The starting design is a nanobody (VHH) of 120 residues, set against a largely helical face of a putative URI-domain endonuclease from Alphaproteobacteria. All structures and binding outcomes described here are computed predictions, and none comes from an assay.

Target sequence: MEREKQGGWVYIMADRYRGTIYVGSTADLAFRMTQHRKGQGSKFCAEYGLTRLVWMELLPTMQEAMDQEKCVKRWRREWKFALIEKGNPNWCDLFDNILN

Starting nanobody: QVQLVESGGGLVQAGGSLRLSCAASGFINDIFLMGWYRQAPGKQRELVAAIDTDGDTQYADFVEGRFTISRGNAKNTVYLQMNSLSVEDTAVYYCATHAFITPRRLRIYWGQGTQVTVSS

Folding the sequences together gives this model.
């Protein structure tokens, strides 16, 4: 039985602990992260070396993910840090979590 | 399930004031942020103001000091005092609460929206 993918991801990339961050959204996180690691994800991430995935969340629809991205992208920097650090206090790269 | 309920919208003349209120129908655990968003016809929903549990706030640039977000005595309650309203403020205003379900998952609770209409 085939199942259509539903939902969307919102995620945060970083270069290092409390460094430069990028907020994005995608329907396919694994594919998007592969693009980022090839330098093809965004010009900003490629230019500043943002290769760590430090936060992600799956939402029920892609529209909700895009809405959450727009919210989070505009938040104060310290709110973004608190969001990341609630579940990932050391800003570990979460890329291997999405492969499993 | 818990729902947010907005009130205080309506029709007002330019230069006037309105006070929006938002309360949860039940308990929300581990609140991170509460805020107000708005959506005008044909536009995307945009942040108006947000407040965290320490009372620190953020306002959109278009607010220009005219609006004030505050928390009520009941911790699931948030208000938006809107002064010096103009026609450009006409929109549906939505209350939102961001709360952690787990350390890795943030849920957004949305209200149904309240219409604010500013006439010239």
């Amino acid at each position: 039985m085939e199942r259509e993918k539903q939902g969307g991801w919102v995620y945060i990339m970083a270069d290092r602990y409390r460094g430069t961050i990028y907020v994005g959204s995608t329907a396919d996180l694994a594919f998007r992260m592969t693009q980022h690691r090839k330098g093809q994800g965004s010009k900003f991430c490629a230019e500043y070396g943002l290769t760590r995935l430090v936060w992600m969340e799956l939402l029920p629809t892609m529209q909700e993910a895009m809405d959450q991205e727009k919210c989070v992208k505009r938040w104060r920097r310290e709110w973004k840090f608190a969001l990341i650090e609630k579940g990932n206090p050391n800003w570990c790269d979460l890329f291997d979590n999405i492969l499993n | 399930q818990v729902q947010l309920v907005e009130s205080g919208g309506g029709l007002v003349q330019a230069g006037g004031s309105l006070r929006l209120s938002c309360a949860a129908s039940g308990f929300i655990n581990d609140i991170f942020l509460m805020g107000w968003y708005r959506q005008a016809p044909g536009k995307q929903r945009e942040l108006v103001a947000a407040i965290d549990t320490d009372g620190d706030t953020q306002y959109a640039d278009f607010v220009e000091g005219r609006f004030t977000i505050s928390r009520g005595n009941a911790k699931n309650t948030v208000y938006l005092q809107m002064n010096s309203l103009s026609v450009e403020d006409t929109a549906v205003y939505y209350c939102a609460t961001h709360a952690f379900i787990t350390p890795r998952r943030l849920r957004i609770y949305w209200g149904q929206g309240t219409q604010v209409t500013v006439s010239s």

Numbering is sequential along each chain and follows no antibody scheme. The binder's CDR1 and CDR2 gather around target Trp75, Arg76 and Trp79, while CDR3 reaches from target Gln68 to Leu83, Lys86, Gly87 and the strand bearing Glu57. In the framework, Tyr37 rests on target Cys71 and Gln44 hydrogen-bonds to target Lys70. Each round mutates the best binder design so far.

## Round 1: Asp30 and Pro103

Asp30Tyr+Pro103Ala replaces a CDR1 aspartate that forms a salt bridge with target Lys86, and a CDR3 proline that lies against that lysine and shares a backbone hydrogen bond with target Gly87. In this variant, predicted recognition of the target is about equal to that of the starting design, which is kept.

These contacts largely vanish, but binder Arg107 gains a salt bridge with target Glu57 and binder His98 reaches target Cys71. Such gains may offset the losses.

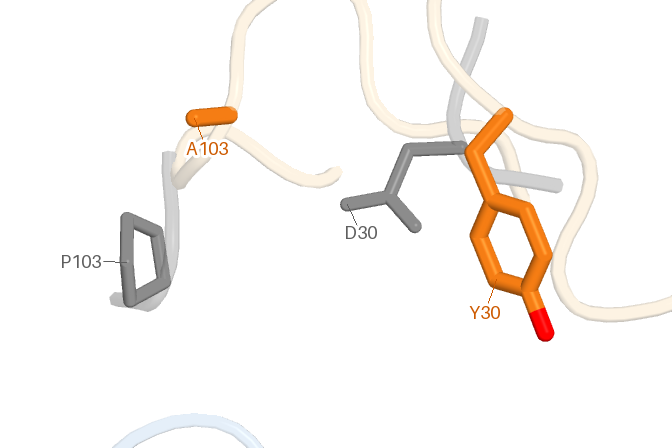
Asp30Tyr+Pro103Ala, with the old binder laid onto the new pose; old side chains are gray, new ones orange and target residues blue, though none is near enough to appear here. Only one of the repeated predictions is pictured each time, with dashes for its possible hydrogen bonds; only those that persist from model to model count as bonds in the text.

## Round 2: Thr57

Thr57Met alters a CDR2 residue whose backbone hydrogen-bonds to target Arg76. This binder is predicted to bind about as strongly as the starting design and is not adopted. Methionine keeps the bond, as might be expected of a contact made by the main chain.

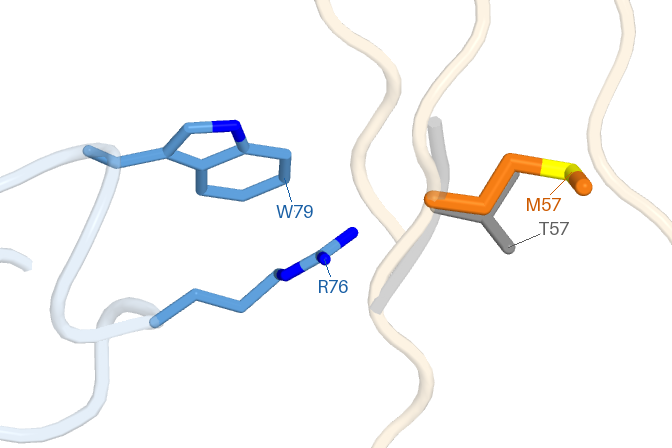
Thr57Met beside target Arg76 and Trp79.

## Round 3: Leu33

Leu33Ile changes a CDR1 side chain lying against target Trp75 and Trp79. Against the target, this form is predicted to perform better than the starting design, and it becomes the best design so far.

Isoleucine touches the same tryptophans, and the backbone of binder Arg104 gains a hydrogen bond to target Trp55. Branching nearer the backbone may fit the rings better, although the contacts do not establish this.

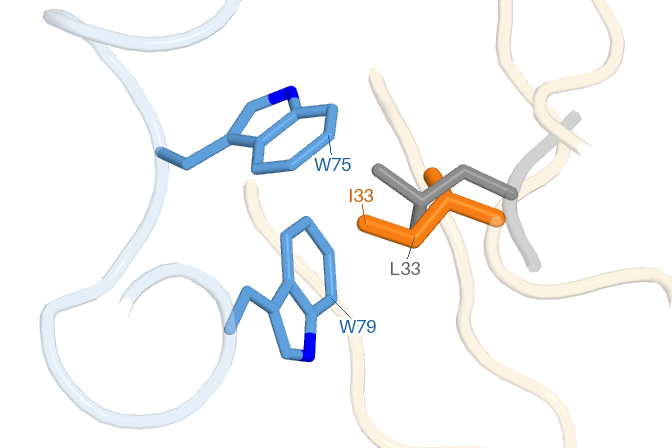
Leu33Ile beside target Trp75 and Trp79.

## Round 4: Asp56, Gln58, His98 and Phe100

Asp56Val+Gln58Trp+His98Leu+Phe100Tyr spans CDR2 and CDR3. Asp56 only grazes the target, whereas Gln58 hydrogen-bonds to the backbone of target Arg74 and Arg76 and lies against Trp75, Arg76 and Trp79. His98 touches target Trp75, and Phe100 covers target Leu83 and Lys86.

Predicted recognition is far poorer than in the best design so far, and no reliable pose emerges. A bulky tryptophan probably cannot reproduce the glutamine's hydrogen bonds, but any of the mutations could contribute.

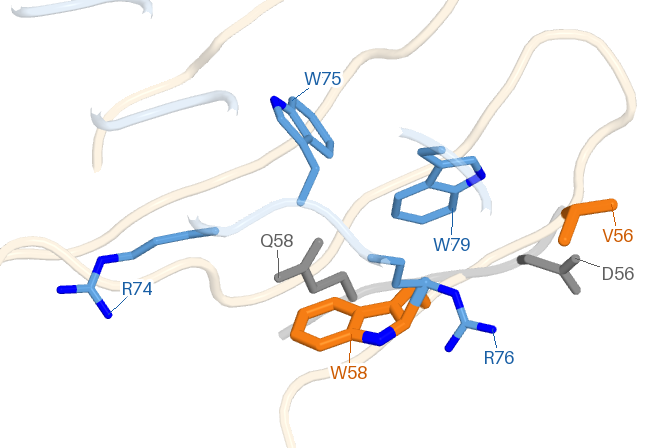
Asp56Val+Gln58Trp with target Arg74, Trp75, Arg76 and Trp79.

## Round 5: Phe32, Ile51, Pro103 and Leu106

In Phe32Val+Ile51Pro+Pro103Thr+Leu106Ile, the outgoing Phe32 sits among target Trp75, Trp79, Ala82 and Leu83, while Ile51 makes little contact. Pro103 meets target Lys86 and Gly87, and Leu106 touches target Trp75 and Leu83, with a backbone bond to Glu57.

This binder is predicted to bind far more weakly than the best design so far and cannot be placed with confidence. Losing the aromatic ring and putting proline into a probable strand are both plausible causes.

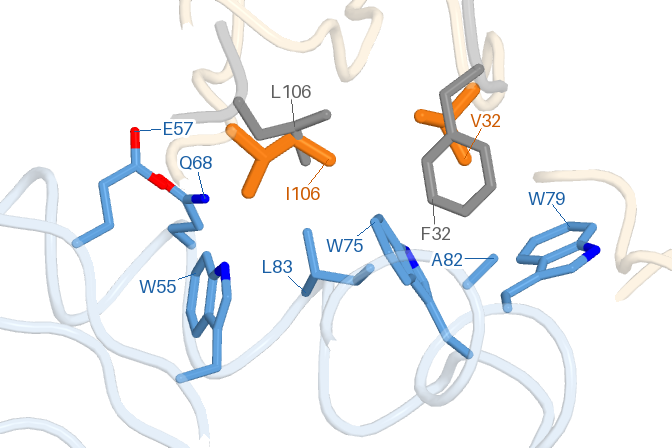
Phe32Val+Leu106Ile with target residues including Glu57, Trp75, Trp79 and Leu83.

## Round 6: Asp52, His98, Phe100 and Arg105

Asp52Tyr+His98Val+Phe100Tyr+Arg105Tyr replaces an aspartate hydrogen-bonded to target Trp79 and an arginine salt-bridged to target Glu57, along with the rings that meet target Trp75, Leu83 and Lys86. The modelled form performs far worse than the best design so far.

With no dependable pose, the cause is uncertain. Tyrosine may be too large to take the aspartate's place beside target Trp79.

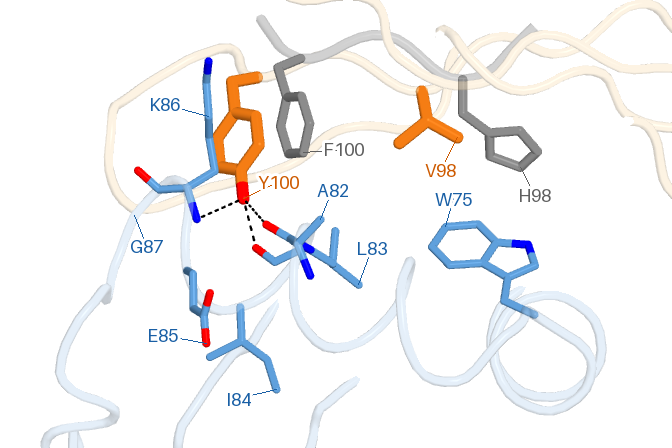
His98Val+Phe100Tyr with target residues including Trp75, Leu83 and Lys86.

## Round 7: Phe32, Asp56, Arg104 and Leu106

Phe32Ile+Asp56Thr+Arg104Leu+Leu106His changes the phenylalanine and leucine that both touch target Trp75 and Leu83, the peripheral Asp56, and an arginine hydrogen-bonded to target Trp55 and Gly87. In this variant, computed recognition is far poorer than in the best design so far.

Ile32 has no stable contact, Leu104 lacks the arginine's hydrogen bonds, and binder Pro103 lets go of target Lys86 and Gly87. New contacts from Thr56 to target Arg76 and from His106 to target Gln68 apparently cannot compensate.

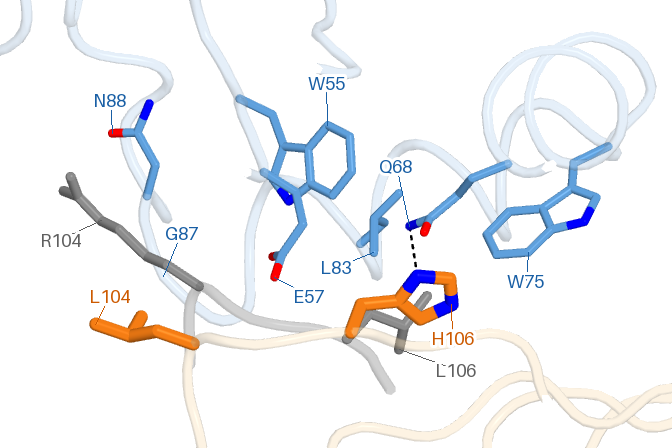
Arg104Leu+Leu106His with target residues including Trp55, Gln68 and Gly87.

## Round 8: Phe32 and Gln58

Phe32Tyr+Gln58Tyr alters the ring nestled between the target's tryptophans and Ala82 and Leu83, and the glutamine bonded to the target loop's backbone. This binder is expected to bind more weakly than the best design so far.

Tyr32 keeps target Trp75 and hydrogen-bonds to the backbone of Trp79 but gives up its other packing. Tyr58 lacks the glutamine's hydrogen bonds, and CDR3 loosens too. A hydroxyl may suit the nonpolar site poorly, though its effect is not isolated.

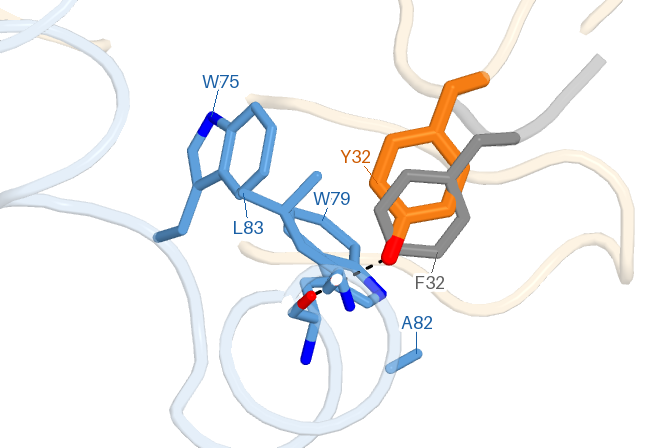
Phe32Tyr with target Trp75, Trp79, Ala82 and Leu83.

## Round 9: His98 and Phe100

His98Phe+Phe100Leu exchanges the CDR3 histidine on target Trp75 and the phenylalanine on target Leu83 and Lys86. Against the target, this form is predicted to perform better than the best design so far, and both mutations are carried forward.

Phe98 spans target Cys71 and Trp75, Leu100 retains target Lys86, and binder Leu106 gains packing and a backbone bond with target Gln68. Some contacts go, including the salt bridge from binder Asp30. A nonpolar ring plausibly suits the cysteine and tryptophan better than histidine does, but the credit belongs to the pair.

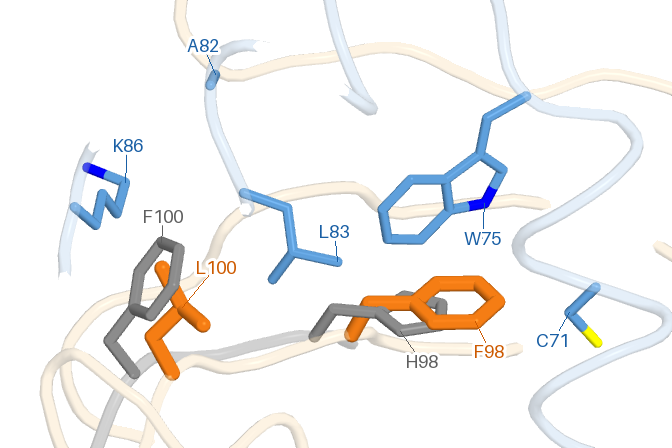
His98Phe+Phe100Leu with target Cys71, Trp75, Ala82, Leu83 and Lys86.

## Round 10: Phe32, Arg104, Arg105 and Ile108

Phe32Leu+Arg104Met+Arg105Gly+Ile108Arg replaces the ring on target Trp75 and Trp79 together with part of CDR3. There, Arg104 now only skims the surface, Arg105 lies against target Glu57, and Ile108 against target Gln68. Predicted recognition is poorer than in the best design so far.

Met104 settles on target Trp55 and Arg108 engages target Asp67 and Gln68, but Leu32 and Gly105 make only faint contact. Leucine appears unable to fill the space left by phenylalanine, which may explain part of the decline.

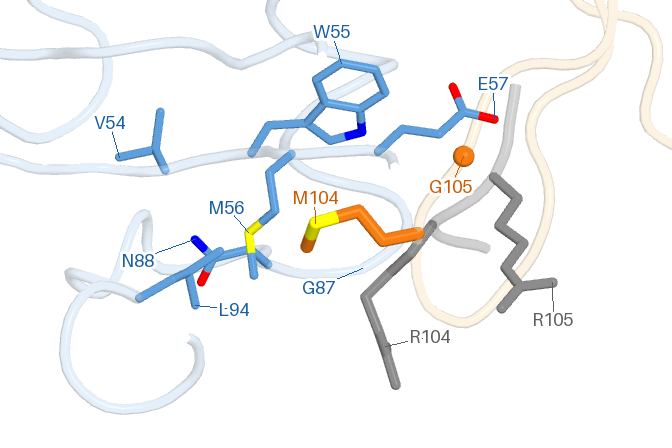
Arg104Met+Arg105Gly with target residues including Trp55, Met56 and Glu57.

## Round 11: Asp52, Thr57, Gln58 and Leu106

Asp52Tyr+Thr57Gln+Gln58Val+Leu106Tyr changes the CDR2 residues hydrogen-bonded to target Arg74, Arg76 and Trp79, plus the leucine that meets target Glu57, Gln68 and Trp75. This binder is predicted to bind far more weakly than the best design so far.

No trustworthy pose is found. Removing the polar side chains of Asp52 and Gln58 together is a likely cause, though crowding by Tyr106 is also possible.

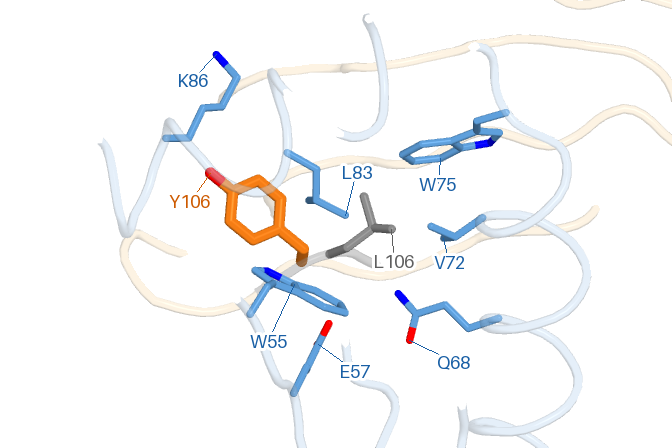
Leu106Tyr, with the variant laid onto the earlier design's pose, near target residues including Glu57, Gln68 and Trp75.

## Round 12: Ile108

Ile108Arg, now on its own, replaces the isoleucine resting on target Gln68. The modelled form performs worse than the best design so far.

Arginine hydrogen-bonds to target Gln68 and lies along Asp67 without forming a salt bridge, while binder Arg105 loses target Glu57. The new polar contact may not repay that loss and the cost of drawing a charge out of water, at least in this version of the loop.

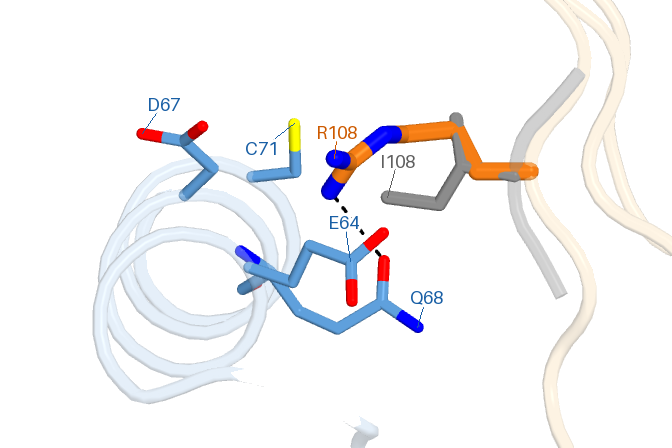
Ile108Arg with target Glu64, Asp67, Gln68 and Cys71.

## Round 13: Ala50 and Ile51

Ala50Val+Ile51Leu changes an alanine pressed against target Trp79 and a neighbour that scarcely reaches it. In this variant, predicted recognition is far poorer than in the best design so far.

Both positions keep their contacts, and only the backbone bond from binder Leu106 to target Gln68 disappears, which hardly explains so large a drop. Valine may crowd the tryptophan, or leucine may disturb the nanobody's core.

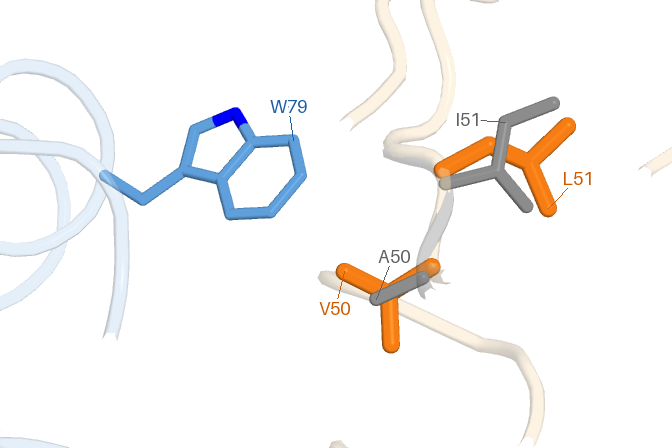
Ala50Val+Ile51Leu beside target Trp79.

## Round 14: Asp56, Ile101, Arg104 and Ile108

Asp56Asn+Ile101Leu+Arg104Pro+Ile108Arg mostly alters lightly engaged residues. Asp56 brushes target Arg76 and Trp79, Ile101 has no lasting contact, Arg104 skims the target strand and Gly87, and Ile108 rests on target Gln68. This binder is predicted to bind more strongly than the best design so far and takes its place, with all four mutations retained.

Pro104 lies against target Trp55 and Met56, with a backbone hydrogen bond to Trp55. Arg108 contacts target Asp67 and Gln68, binder Leu100 gains target Leu83, and Asn56 and Leu101 remain marginal. Proline may hold CDR3 in a shape that fits the strand. Since Ile108Arg alone is unfavourable, its companions probably outweigh it or change its setting.

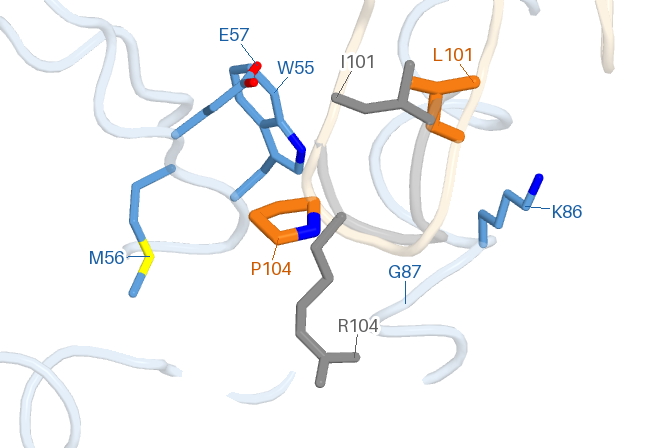
Ile101Leu+Arg104Pro with target Trp55, Met56, Glu57, Lys86 and Gly87.

## Round 15: Phe32, Ile33, Asn56 and Leu100

Phe32Ile+Ile33Leu+Asn56Ser+Leu100Phe changes both CDR1 residues on target Trp75 and Trp79, the peripheral Asn56, and the leucine on target Leu83 and Lys86. Against the target, this form is computed to perform far worse than the best design so far.

Ile32 again fails to hold a contact, and Ser56 stays peripheral. Leu33 and Phe100 keep their positions' packing, but the latter lacks the backbone bond that Leu100 makes to target Lys86. Loss of the ring at position 32 probably compounds the reversal of earlier mutations.

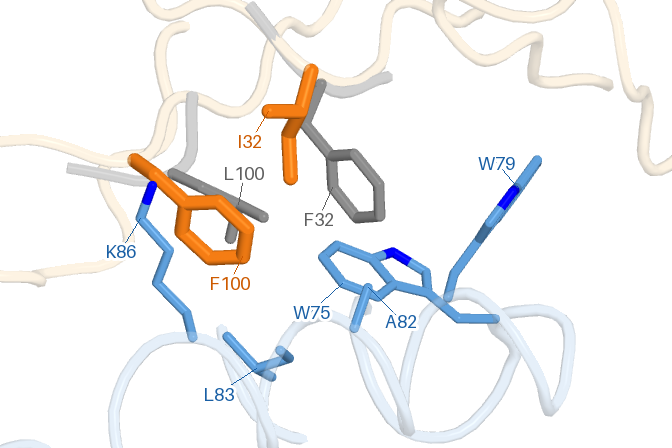
Phe32Ile+Leu100Phe with target Trp75, Trp79, Ala82, Leu83 and Lys86.

## Round 16: Ile28

Ile28Thr alters a CDR1 residue with no persistent target contact. Predicted recognition is about equal to that of the best design so far, which stays unchanged. Threonine also remains clear of the target, which likely explains why the added polarity matters little.

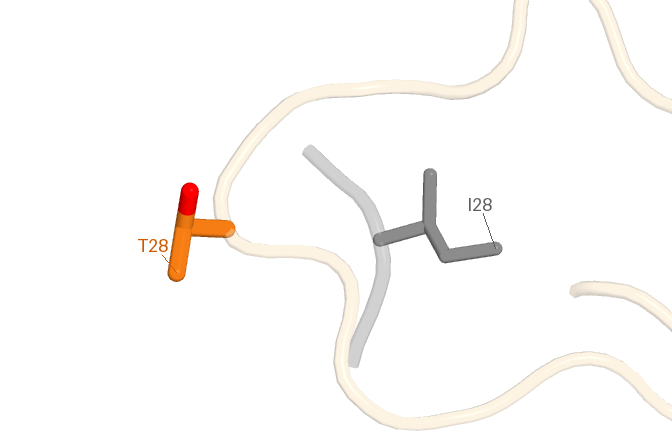
Ile28Thr, with the old binder laid onto the new pose and no target residue near enough to draw.

## Round 17: Phe98 and Pro104

Phe98His+Pro104Leu replaces the ring on target Cys71 and Trp75 and the proline on target Trp55 and Met56. This binder is predicted to bind far more weakly than the best design so far.

His98 keeps only target Trp75, and Leu104 merely brushes the strand, although binder Pro103 takes over the backbone bond to target Trp55. Binder Tyr37 also leaves target Cys71, and binder Phe32 leaves target Trp79. The result suggests that the lost packing matters, without separating the two mutations.

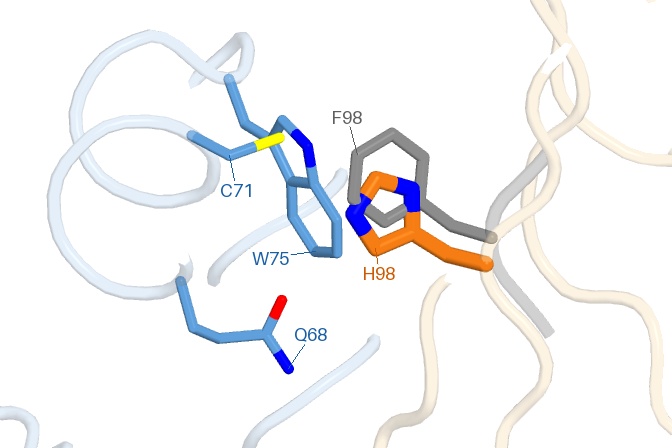
Phe98His with target Gln68, Cys71 and Trp75.

## The resulting design

The best design overall is that of round 14, which is predicted to bind far better than the start and has a confidently modelled interface. It carries Leu33Ile+Asp56Asn+His98Phe+Phe100Leu+Ile101Leu+Arg104Pro+Ile108Arg.

Final nanobody: QVQLVESGGGLVQAGGSLRLSCAASGFINDIFIMGWYRQAPGKQRELVAAIDTDGNTQYADFVEGRFTISRGNAKNTVYLQMNSLSVEDTAVYYCATFALLTPPRLRRYWGQGTQVTVSS

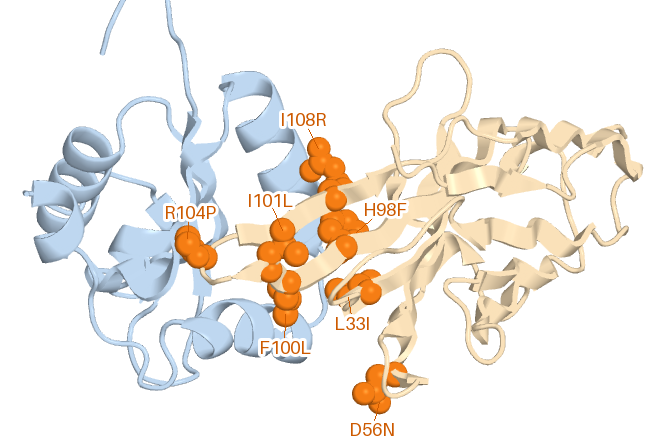
The whole final complex, with the target pale blue, the binder pale orange and the side chains that differ from the start as orange spheres.

The predictions favour close nonpolar packing around target Trp75 and Trp79, supplied by the binder's Phe32, Ile33, a small Ala50, and Phe98, which also covers target Cys71. Beside these, they favour keeping the hydrogen-bonding side chains of binder Asp52 and Gln58. Further along CDR3, they favour leucines at 100 and 106 against the target helices and proline at 104 against its strand. Only Leu33Ile is shown to help by itself; the other preferences are inferred from combined mutations.

Binder positions 28 and 57 tolerate the substitutions tried, and the salt bridge from Asp30 seems dispensable. The predictions argue against replacing Phe32, Asp52, Gln58 or Leu106, against even conservative changes to positions 50 and 51 together, and against introducing Arg108 alone. On this target, an added hydrogen bond appears to count for less than a snug fit around the tryptophans and along the strand.